Q: A lysine on a loop of the bacterial addiction module toxin RelE sits among aspartates and a tyrosine from a designed nanobody. How does the nanobody hold this target? Here are both chains, numbered sequentially rather than by an antibody scheme.

Target: MIDMDFKIVYYKDNSGELPVEEFLIRLRRTNNPLAGQAFKGIEKLRNRAYHREPLSKYLEPGLWELRIQAGNNILRVIYTFVKGQVIILLHVFAKKQQKTPVGELEIARKRLRELKEREKL

Starting binder: QVQLVESGGGLVQAGGSLRLSCAVSGRTLRDYNMGWFRQAPGKEREFVAGINGNDGSTYVADSAKGRFTISRDNAKNSVYLQMDSLKPEDTALYYCAADRAYGRDFGFFEGYMDYWGQGTQVTVSS

In silico complex, binder last:
């Protein structure tokens, strides 16, 4: 086996903006420890051993959740797998409660649909 | 602003070789993920090969694996596509494309590329 690492790609919308990356860059200024944990967690996703509990959680067909915590701060990154060992980071949000809010899931679903149509995944 | 200019296309016999060049101006090549895409008549544009700006790692589409090699020369601010063992089905207009490489892996998706060249024609005869 030559390489088992996954590539990490940020979602890019139709206007060329990268909302997940932008969120994490802003977070670096406002909560540096949490941003550091988020980047470390994202790097771990390159290894398939981390595509499971406790770091990752399956949500529904096409959607997975990366779980980040630093002290009392909780962050979630919703991501998807595409062919060629690629992970696309679809959405990021701060979590104030145990369950993923329905609105955050819907953002990720919409972005996945847009990518499938735009990029013919 | 980035400008991309492809060159090196032409007519070649099946089994032959061509080397495409993409000259990058306006910005340093190291800041960009670079890719080659191609479009045959009546078909959608498809990914051929790419190179990450920050670490130089490469990816080649399955249809070209083993036959095509992407490389770059930072001193000349240029990206190259070496095409060997060419087949008639490789006939297409070949485009160089760029996406800002700020710490990200190369996304081989057409819709991620911010800048495109005008293309260079490759025609492979039997």
């Amino acid at each position: 086996m030559i390489d088992m690492d996954f590539k990490i790609v940020y979602y890019k919308d139709n206007s060329g903006e990268l909302p997940v990356e932008e969120f994490l860059i802003r977070l670096r200024r406002t909560n540096n420890p949490l941003a550091g944990q988020a980047f470390k967690g994202i790097e771990k996703l390159r290894n398939r051993a981390y595509h499971r509990e406790p770091l990752s959680k399956y949500l529904e067909p096409g959607l997975w959740e990366l779980r980040i915590q630093a002290g009392n701060n909780i962050l979630r990154v919703i991501y998807t797998f595409v062919k060629g060992q690629v992970i696309i980071l679809l959405h990021v949000f701060a979590k104030k409660q145990q369950k993923t809010p329905v609105g955050e899931l819907e953002i990720a679903r919409k972005r996945l649909r847009e990518l499938k149509e735009r990029e013919k995944l | 602003q980035v400008q991309l200019v492809e060159s090196g296309g032409g007519l070649v016999q099946a089994g032959g070789s061509l080397r495409l060049s993409c000259a990058v101006s306006g910005r340093t090549l190291r800041d960009y993920n670079m890719g080659w895409f191609r479009q045959a008549p009546g078909k959608e544009r498809e990914f051929v090969a790419g190179i990450n700006g920050n670490d130089g790692s490469t990816y080649v589409a399955d249809s070209a694996k083993g036959r095509f090699t992407i490389s770059r020369d930072n001193a000349k601010n240029s990206v190259y596509l070496q095409m060997d063992s060419l087949k008639p089905e490789d006939t297409a207009l070949y485009y160089c494309a760029a996406d800002r490489a700020y710490g990200r892996d190369f996304g081989f998706f057409e819709g991620y590329m911010d800048y495109w060249g005008q293309g260079t024609q490759v025609t492979v005869s039997s």

A: Mostly through its CDR3 loop, which meets that lysine, Lys12, along with the strand before it and nearby helices. Every structure and outcome here is a computed prediction, with no experiment to confirm it.

Q: The first candidate is Asp105→Met/Gly111→Asp. Binder Asp105 lies against target Lys7 and Ile8, hydrogen-bonds to the Ile8 backbone and forms a salt bridge with Arg46. The backbone of binder Gly111 bonds to target Glu119. Does the pair disrupt association?

A: Yes, predicted association is severely disrupted, and no reliable pose emerges. Methionine cannot keep the salt bridge, and aspartate may crowd the space beside target Glu119, but either could be responsible. The starting design remains the parent sequence, the best so far, on which each candidate is built.

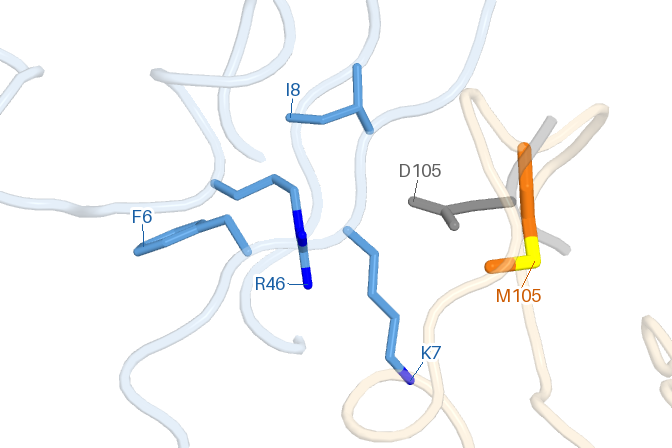
Asp105→Met near target Lys7, Ile8 and Arg46, with the old side chain gray, the new one orange and target residues blue. The close-ups each come from a single predicted structure, whose polar contacts are dashed; the text counts only contacts that most of the models share.

Q: In Gly107→Arg/Tyr112→Lys, the glycine only grazes target Val9, while the tyrosine rests on Val9 and Lys12 and bonds to the backbone of Tyr10 and Lys12. True or false: binding changes very little.

A: False; predicted binding deteriorates sharply, leaving no dependable placement. Losing the ring and adding positive charges near the target's lysines are both plausible causes.

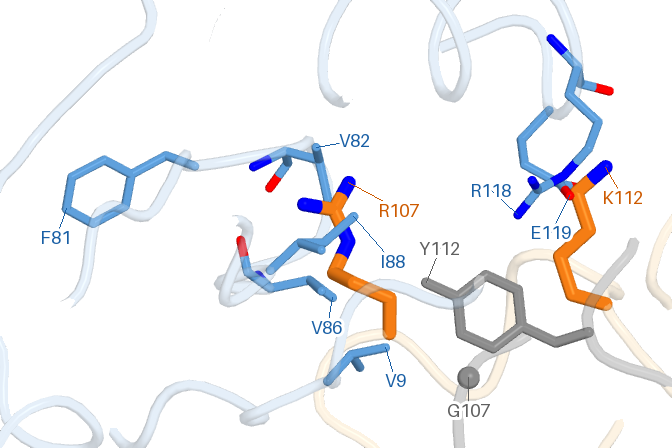
Gly107→Arg/Tyr112→Lys, overlaid on the parent's pose, near target Val9, Ile88 and Glu119.

Q: Binder Arg104 touches target Tyr10 and Leu18 and pairs with Glu21. Binder Phe109 nestles against target Val82, Ile88, Glu119 and Leu121. What's the likely effect of Arg104→Val/Phe109→Lys?

A: Likely a large loss in binding, with no trustworthy pose. Lysine probably suits that largely nonpolar patch poorly, though the valine may also contribute.

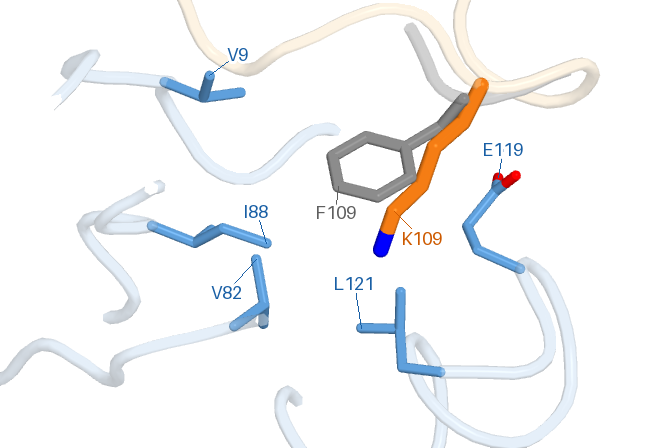
Phe109→Lys, overlaid on the parent's pose, near target Val82, Ile88 and Leu121.

Q: Asp99→Glu/Arg104→Leu replaces the same arginine and lengthens an acid that pairs with target Lys12. Is it deleterious?

A: No, it is predicted to be advantageous, and it becomes the parent sequence. Glu99 keeps the salt bridge, and Leu104 settles against target Ile8 and Tyr10. Binder Arg100 takes over the pairing with target Glu21, while binder Tyr102 gains contact with target Tyr10 and a hydrogen bond to Lys12. Leucine plausibly suits the strand's nonpolar side chains, but the credit cannot be divided.

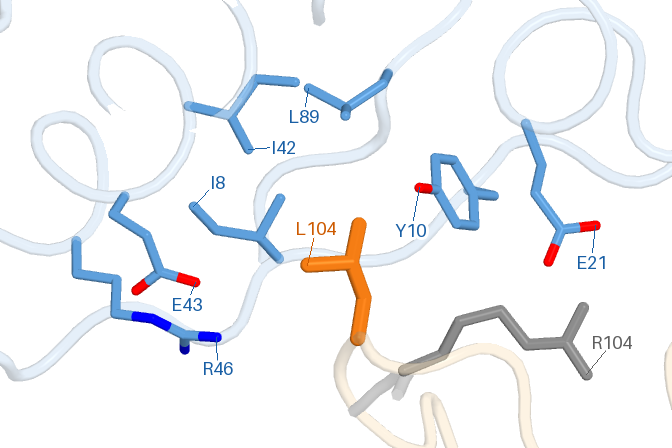
Arg104→Leu near target Ile8, Tyr10 and Glu21.

Q: Does Arg100→Asn, replacing that new partner of target Glu21, disrupt association?

A: Yes, modelled association is disrupted. Asn100 makes no lasting contact, and binder Glu99 also loses its bridge to target Lys12, suggesting that the effect spreads along the loop.

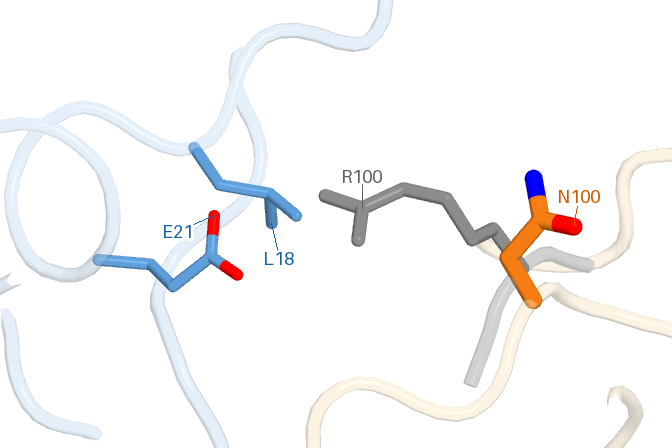
Arg100→Asn near target Leu18 and Glu21.

Q: Binder Asn52, in CDR2, has no stable target contact. Binder Tyr102 touches target Tyr10, Lys12, Leu18 and Glu21, hydrogen-bonding to the lysine. True or false: Asn52→Asp/Tyr102→Ser changes binding very little.

A: False; predicted binding improves, and both substitutions carry forward. Asp52 also lacks a stable contact, and Ser102 touches only target Tyr10. Target Glu21 trades its bridge with binder Arg100 for a bond to the Gly103 backbone, and binder Tyr112 reaches target Tyr11. The smaller serine may let the loop settle closer, although neither substitution appears alone.

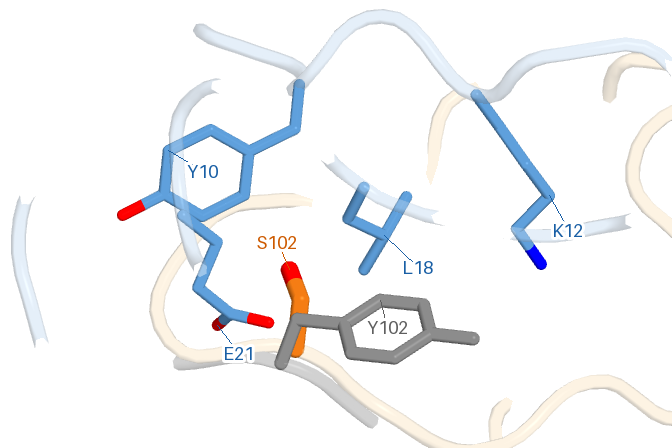
Tyr102→Ser near target Tyr10, Lys12, Leu18 and Glu21.

Q: Binder Glu99 pairs with target Lys12, and binder Tyr112 now touches target Val9, Tyr11, Lys12 and Leu115 while keeping its hydrogen bonds. What's the likely effect of Glu99→Asp/Tyr112→Glu?

A: Likely a steep loss in binding, and the complex has no convincing arrangement. Aspartate at 99 makes the same bridge in the starting design, so suspicion falls mainly on exchanging the aromatic ring for a charge.

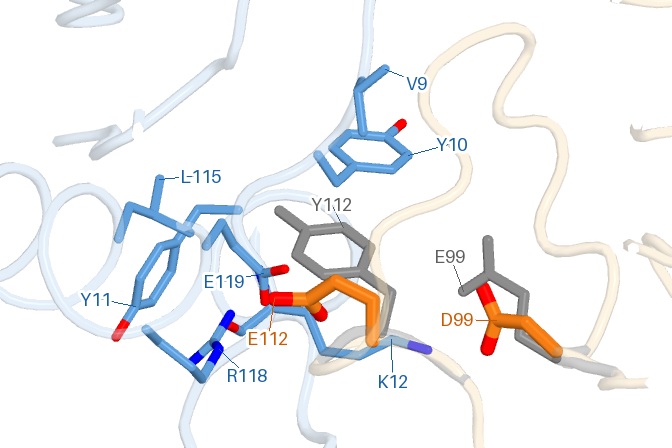
Glu99→Asp/Tyr112→Glu, overlaid on the parent's pose, near target Tyr10, Lys12 and Leu115.

Q: Leu104→Phe/Tyr112→Pro changes that tyrosine and a leucine now lying against target Ile8, Tyr10 and Ile42. Is it deleterious?

A: Yes, strongly so in the prediction, which cannot place the binder with confidence. Proline lacks both tyrosine's hydroxyl and a backbone amide hydrogen, while phenylalanine may be too bulky at 104.

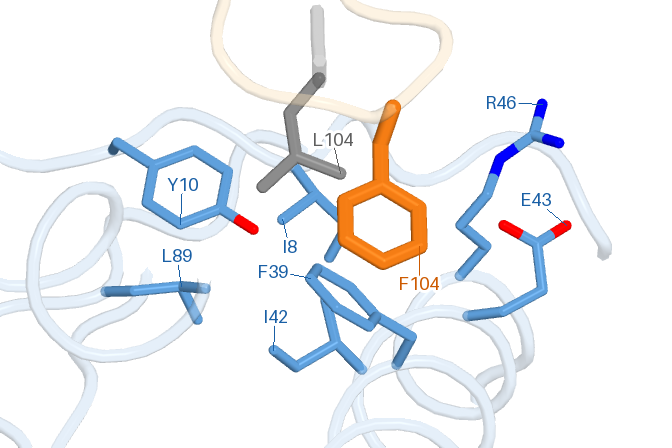
Leu104→Phe near target Ile8, Tyr10 and Ile42.

Q: Leu29→Ile/Leu104→Val alters the same leucine, plus a CDR1 residue with no persistent target contact. Does it disrupt association?

A: Yes, computed association is badly disrupted. Ile29 stays out of the interface, and Val104 touches target Ile8, Val9 and Tyr10 but no longer Ile42. Binder Gly103 loses its bond to target Glu21, and binder Asp105 its packing against target Ile8. Valine may be too short, though an indirect effect from position 29 remains possible.

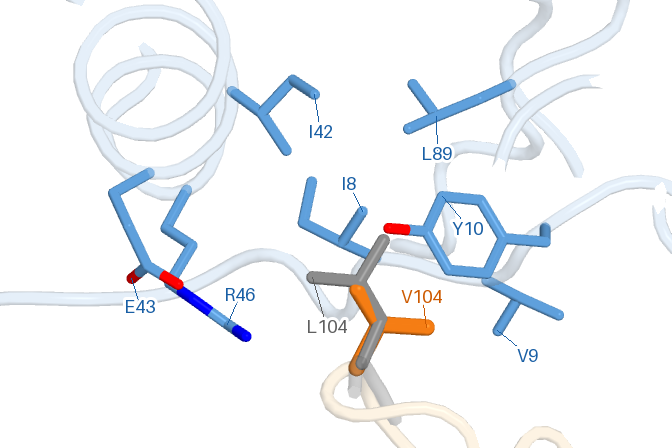
Leu104→Val near target Ile8, Val9, Tyr10 and Ile42.

Q: True or false: Gly107→Ala, at the glycine that brushes target Val9, changes binding very little.

A: True, as predicted, so the parent sequence stays. Alanine skims target Lys7, Val9 and Val86. Target Lys7 gains a bond to the backbone of binder Phe106 but loses contact with binder Phe108. There seems to be room for a methyl group, but little reward.

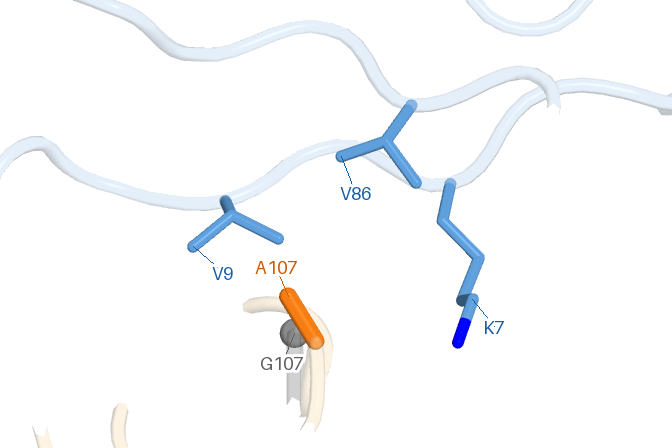
Gly107→Ala near target Lys7, Val9 and Val86.

Q: Gly107→Phe/Phe109→Val changes that glycine and the ring resting on target Ile88, Glu119 and Leu121. What's the likely effect?

A: Likely a large loss in binding. Phe107 covers target Val9, Val86, Ile88 and Leu121, while Val109 reaches only Glu119. Binder Glu99 loses its bridge to target Lys12, and binder Glu110 its backbone bond to target Glu119. A ring supplied from 107 apparently cannot replace one at 109.

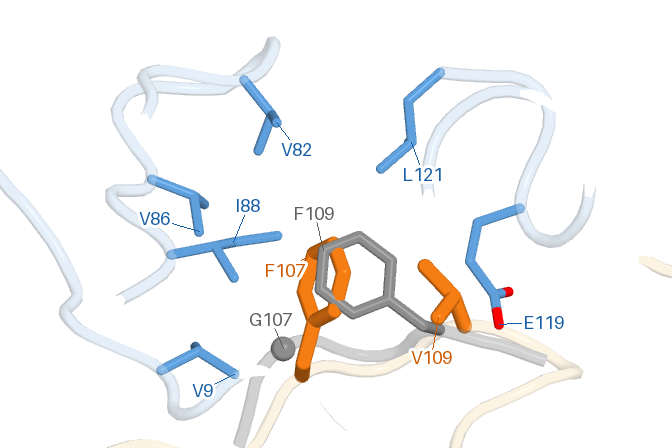
Gly107→Phe/Phe109→Val near target Val9, Ile88, Glu119 and Leu121.

Q: Is Phe109→Val alone, on that same patch, deleterious?

A: Yes, it is predicted to be highly deleterious. Valine keeps target Glu119 but loses Ile88 and Leu121, and the bonds from binder Glu110 to target Glu119 and binder Tyr112 to target Tyr10 disappear. This isolates position 109, where a large nonpolar group probably braces the neighbouring loop.

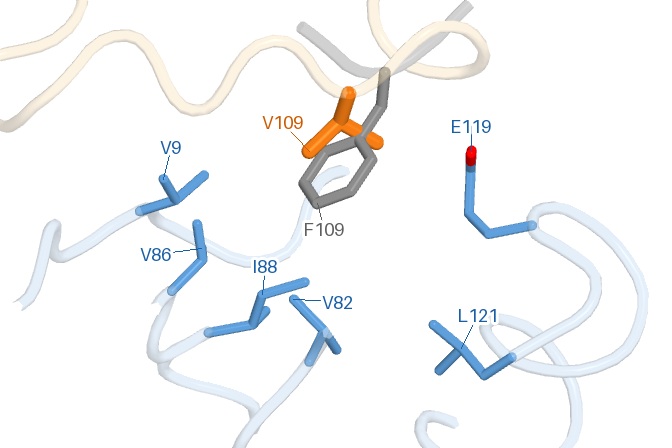
Phe109→Val near target Ile88, Glu119 and Leu121.

Q: Binder Phe106 makes only glancing contact with target Lys7 and Val9. Does Phe106→Pro disrupt association?

A: No, predicted association is promoted, giving a new parent sequence. The proline's backbone hydrogen-bonds to target Lys7, while binder Phe108 and Tyr112 let go of target Lys7 and Tyr11, respectively. The same changes accompany the neutral Gly107→Ala, so contacts alone don't explain the gain. Proline may stiffen the loop in a suitable shape.

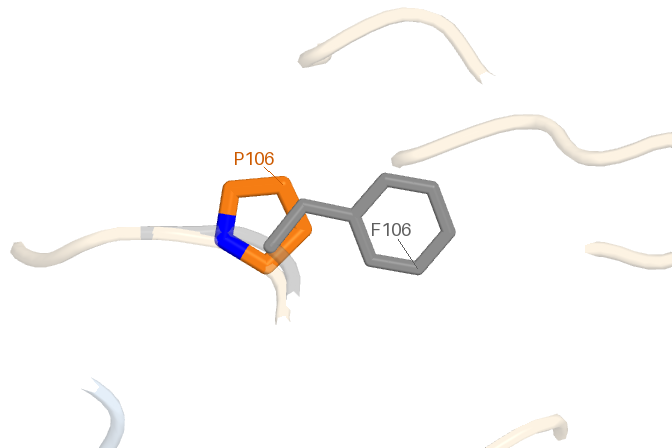
Phe106→Pro, with no target residue near enough to be drawn.

Q: The backbone of binder Gly111 bonds to target Glu119. True or false: Gly111→Lys changes binding very little.

A: False; modelled binding deteriorates greatly. Lys111 finds no steady partner, the binder shifts, and its Pro106, Glu110 and Tyr112 lose bonds to target Lys7, Glu119 and Tyr10, respectively. The loop probably needs glycine's small size or unusual backbone angles here.

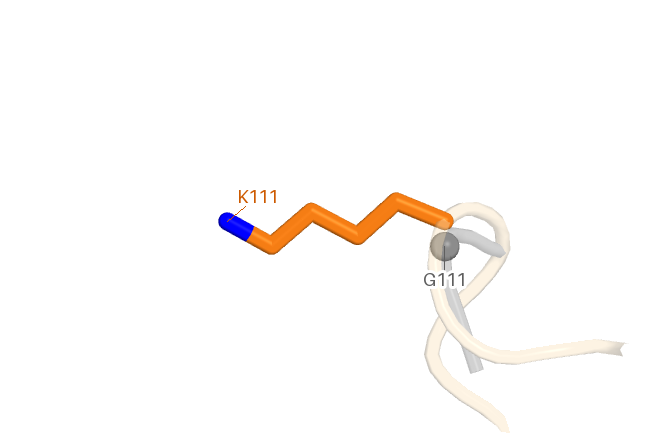
Gly111→Lys, with the parent overlaid on the new pose and no target residue close enough to draw.

Q: Binder Phe109 still sits on target Ile88, Glu119 and Leu121, and binder Asp114 pairs with target Lys12. What's the likely effect of Phe109→Ser/Asp114→Tyr?

A: Likely a major loss in binding, without a credible pose. Judging by valine at 109, removing the ring may suffice, and giving up the acid could add to the cost.

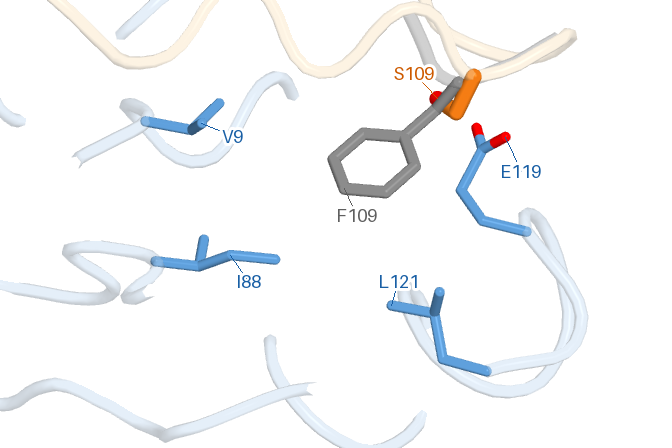
Phe109→Ser, overlaid on the parent's pose, near target Ile88, Glu119 and Leu121.

Q: Binder Ser102 touches target Tyr10. Binder Tyr112 lies against target Lys12 and Leu115 and bonds to the backbone of Tyr10 and Lys12. Is Ser102→Tyr/Tyr112→Gly deleterious?

A: Yes, predicted binding is far weaker. In a shifted pose, Tyr102 touches target Tyr10, Leu18 and Glu21, and Gly112 offers only backbone bonds to target Lys12 and Glu119. Binder Tyr59, Gly103 and Asp105 also lose contacts. Earlier parents accommodate Tyr102, so the missing ring at 112 is probably the larger cause.

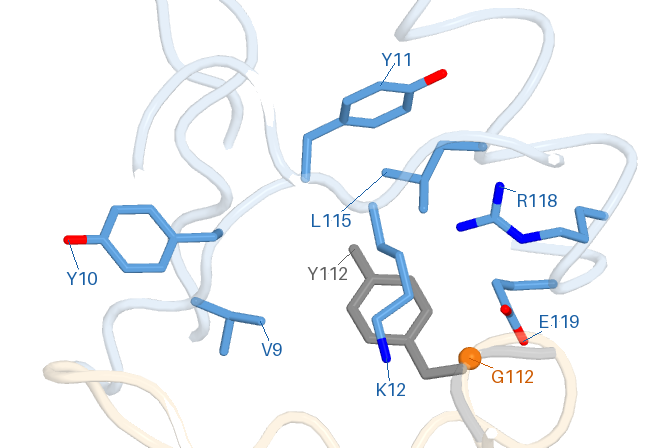
Tyr112→Gly near target Tyr10, Lys12, Leu115 and Glu119.

Q: Which design is best overall?

A: The one carrying Asn52→Asp/Asp99→Glu/Tyr102→Ser/Arg104→Leu/Phe106→Pro. Its interface is confidently modelled, and its predicted binding is far better than the starting design's.

Final binder: QVQLVESGGGLVQAGGSLRLSCAVSGRTLRDYNMGWFRQAPGKEREFVAGIDGNDGSTYVADSAKGRFTISRDNAKNSVYLQMDSLKPEDTALYYCAAERASGLDPGFFEGYMDYWGQGTQVTVSS

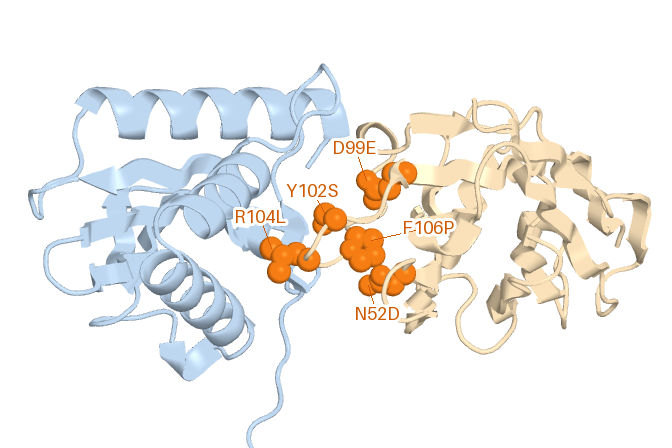
The whole final complex, with the target pale blue, the binder pale orange and side chains that differ from the start as orange spheres.

Q: What does this target want from a binder?

A: The predictions favor a CDR3 with a large nonpolar ring at 109, against target Ile88 and Leu121, along with glycine at 111 and proline at 106. Single substitutions support each of these, and also arginine over asparagine at 100. Paired substitutions point less directly to tyrosine at 112, which both packs and hydrogen-bonds, leucine at 104, reaching target Ile8, Tyr10 and Ile42, and perhaps a small residue at 102. The favored design also keeps acids at 99 and 114 for target Lys12, at 105 for target Arg46, and at framework position 44 for target Lys120, though none is examined alone.

The predictions weigh against shrinking or relocating the ring at 109, replacing Tyr112, shortening Leu104 to valine, and putting a charged side chain at 111.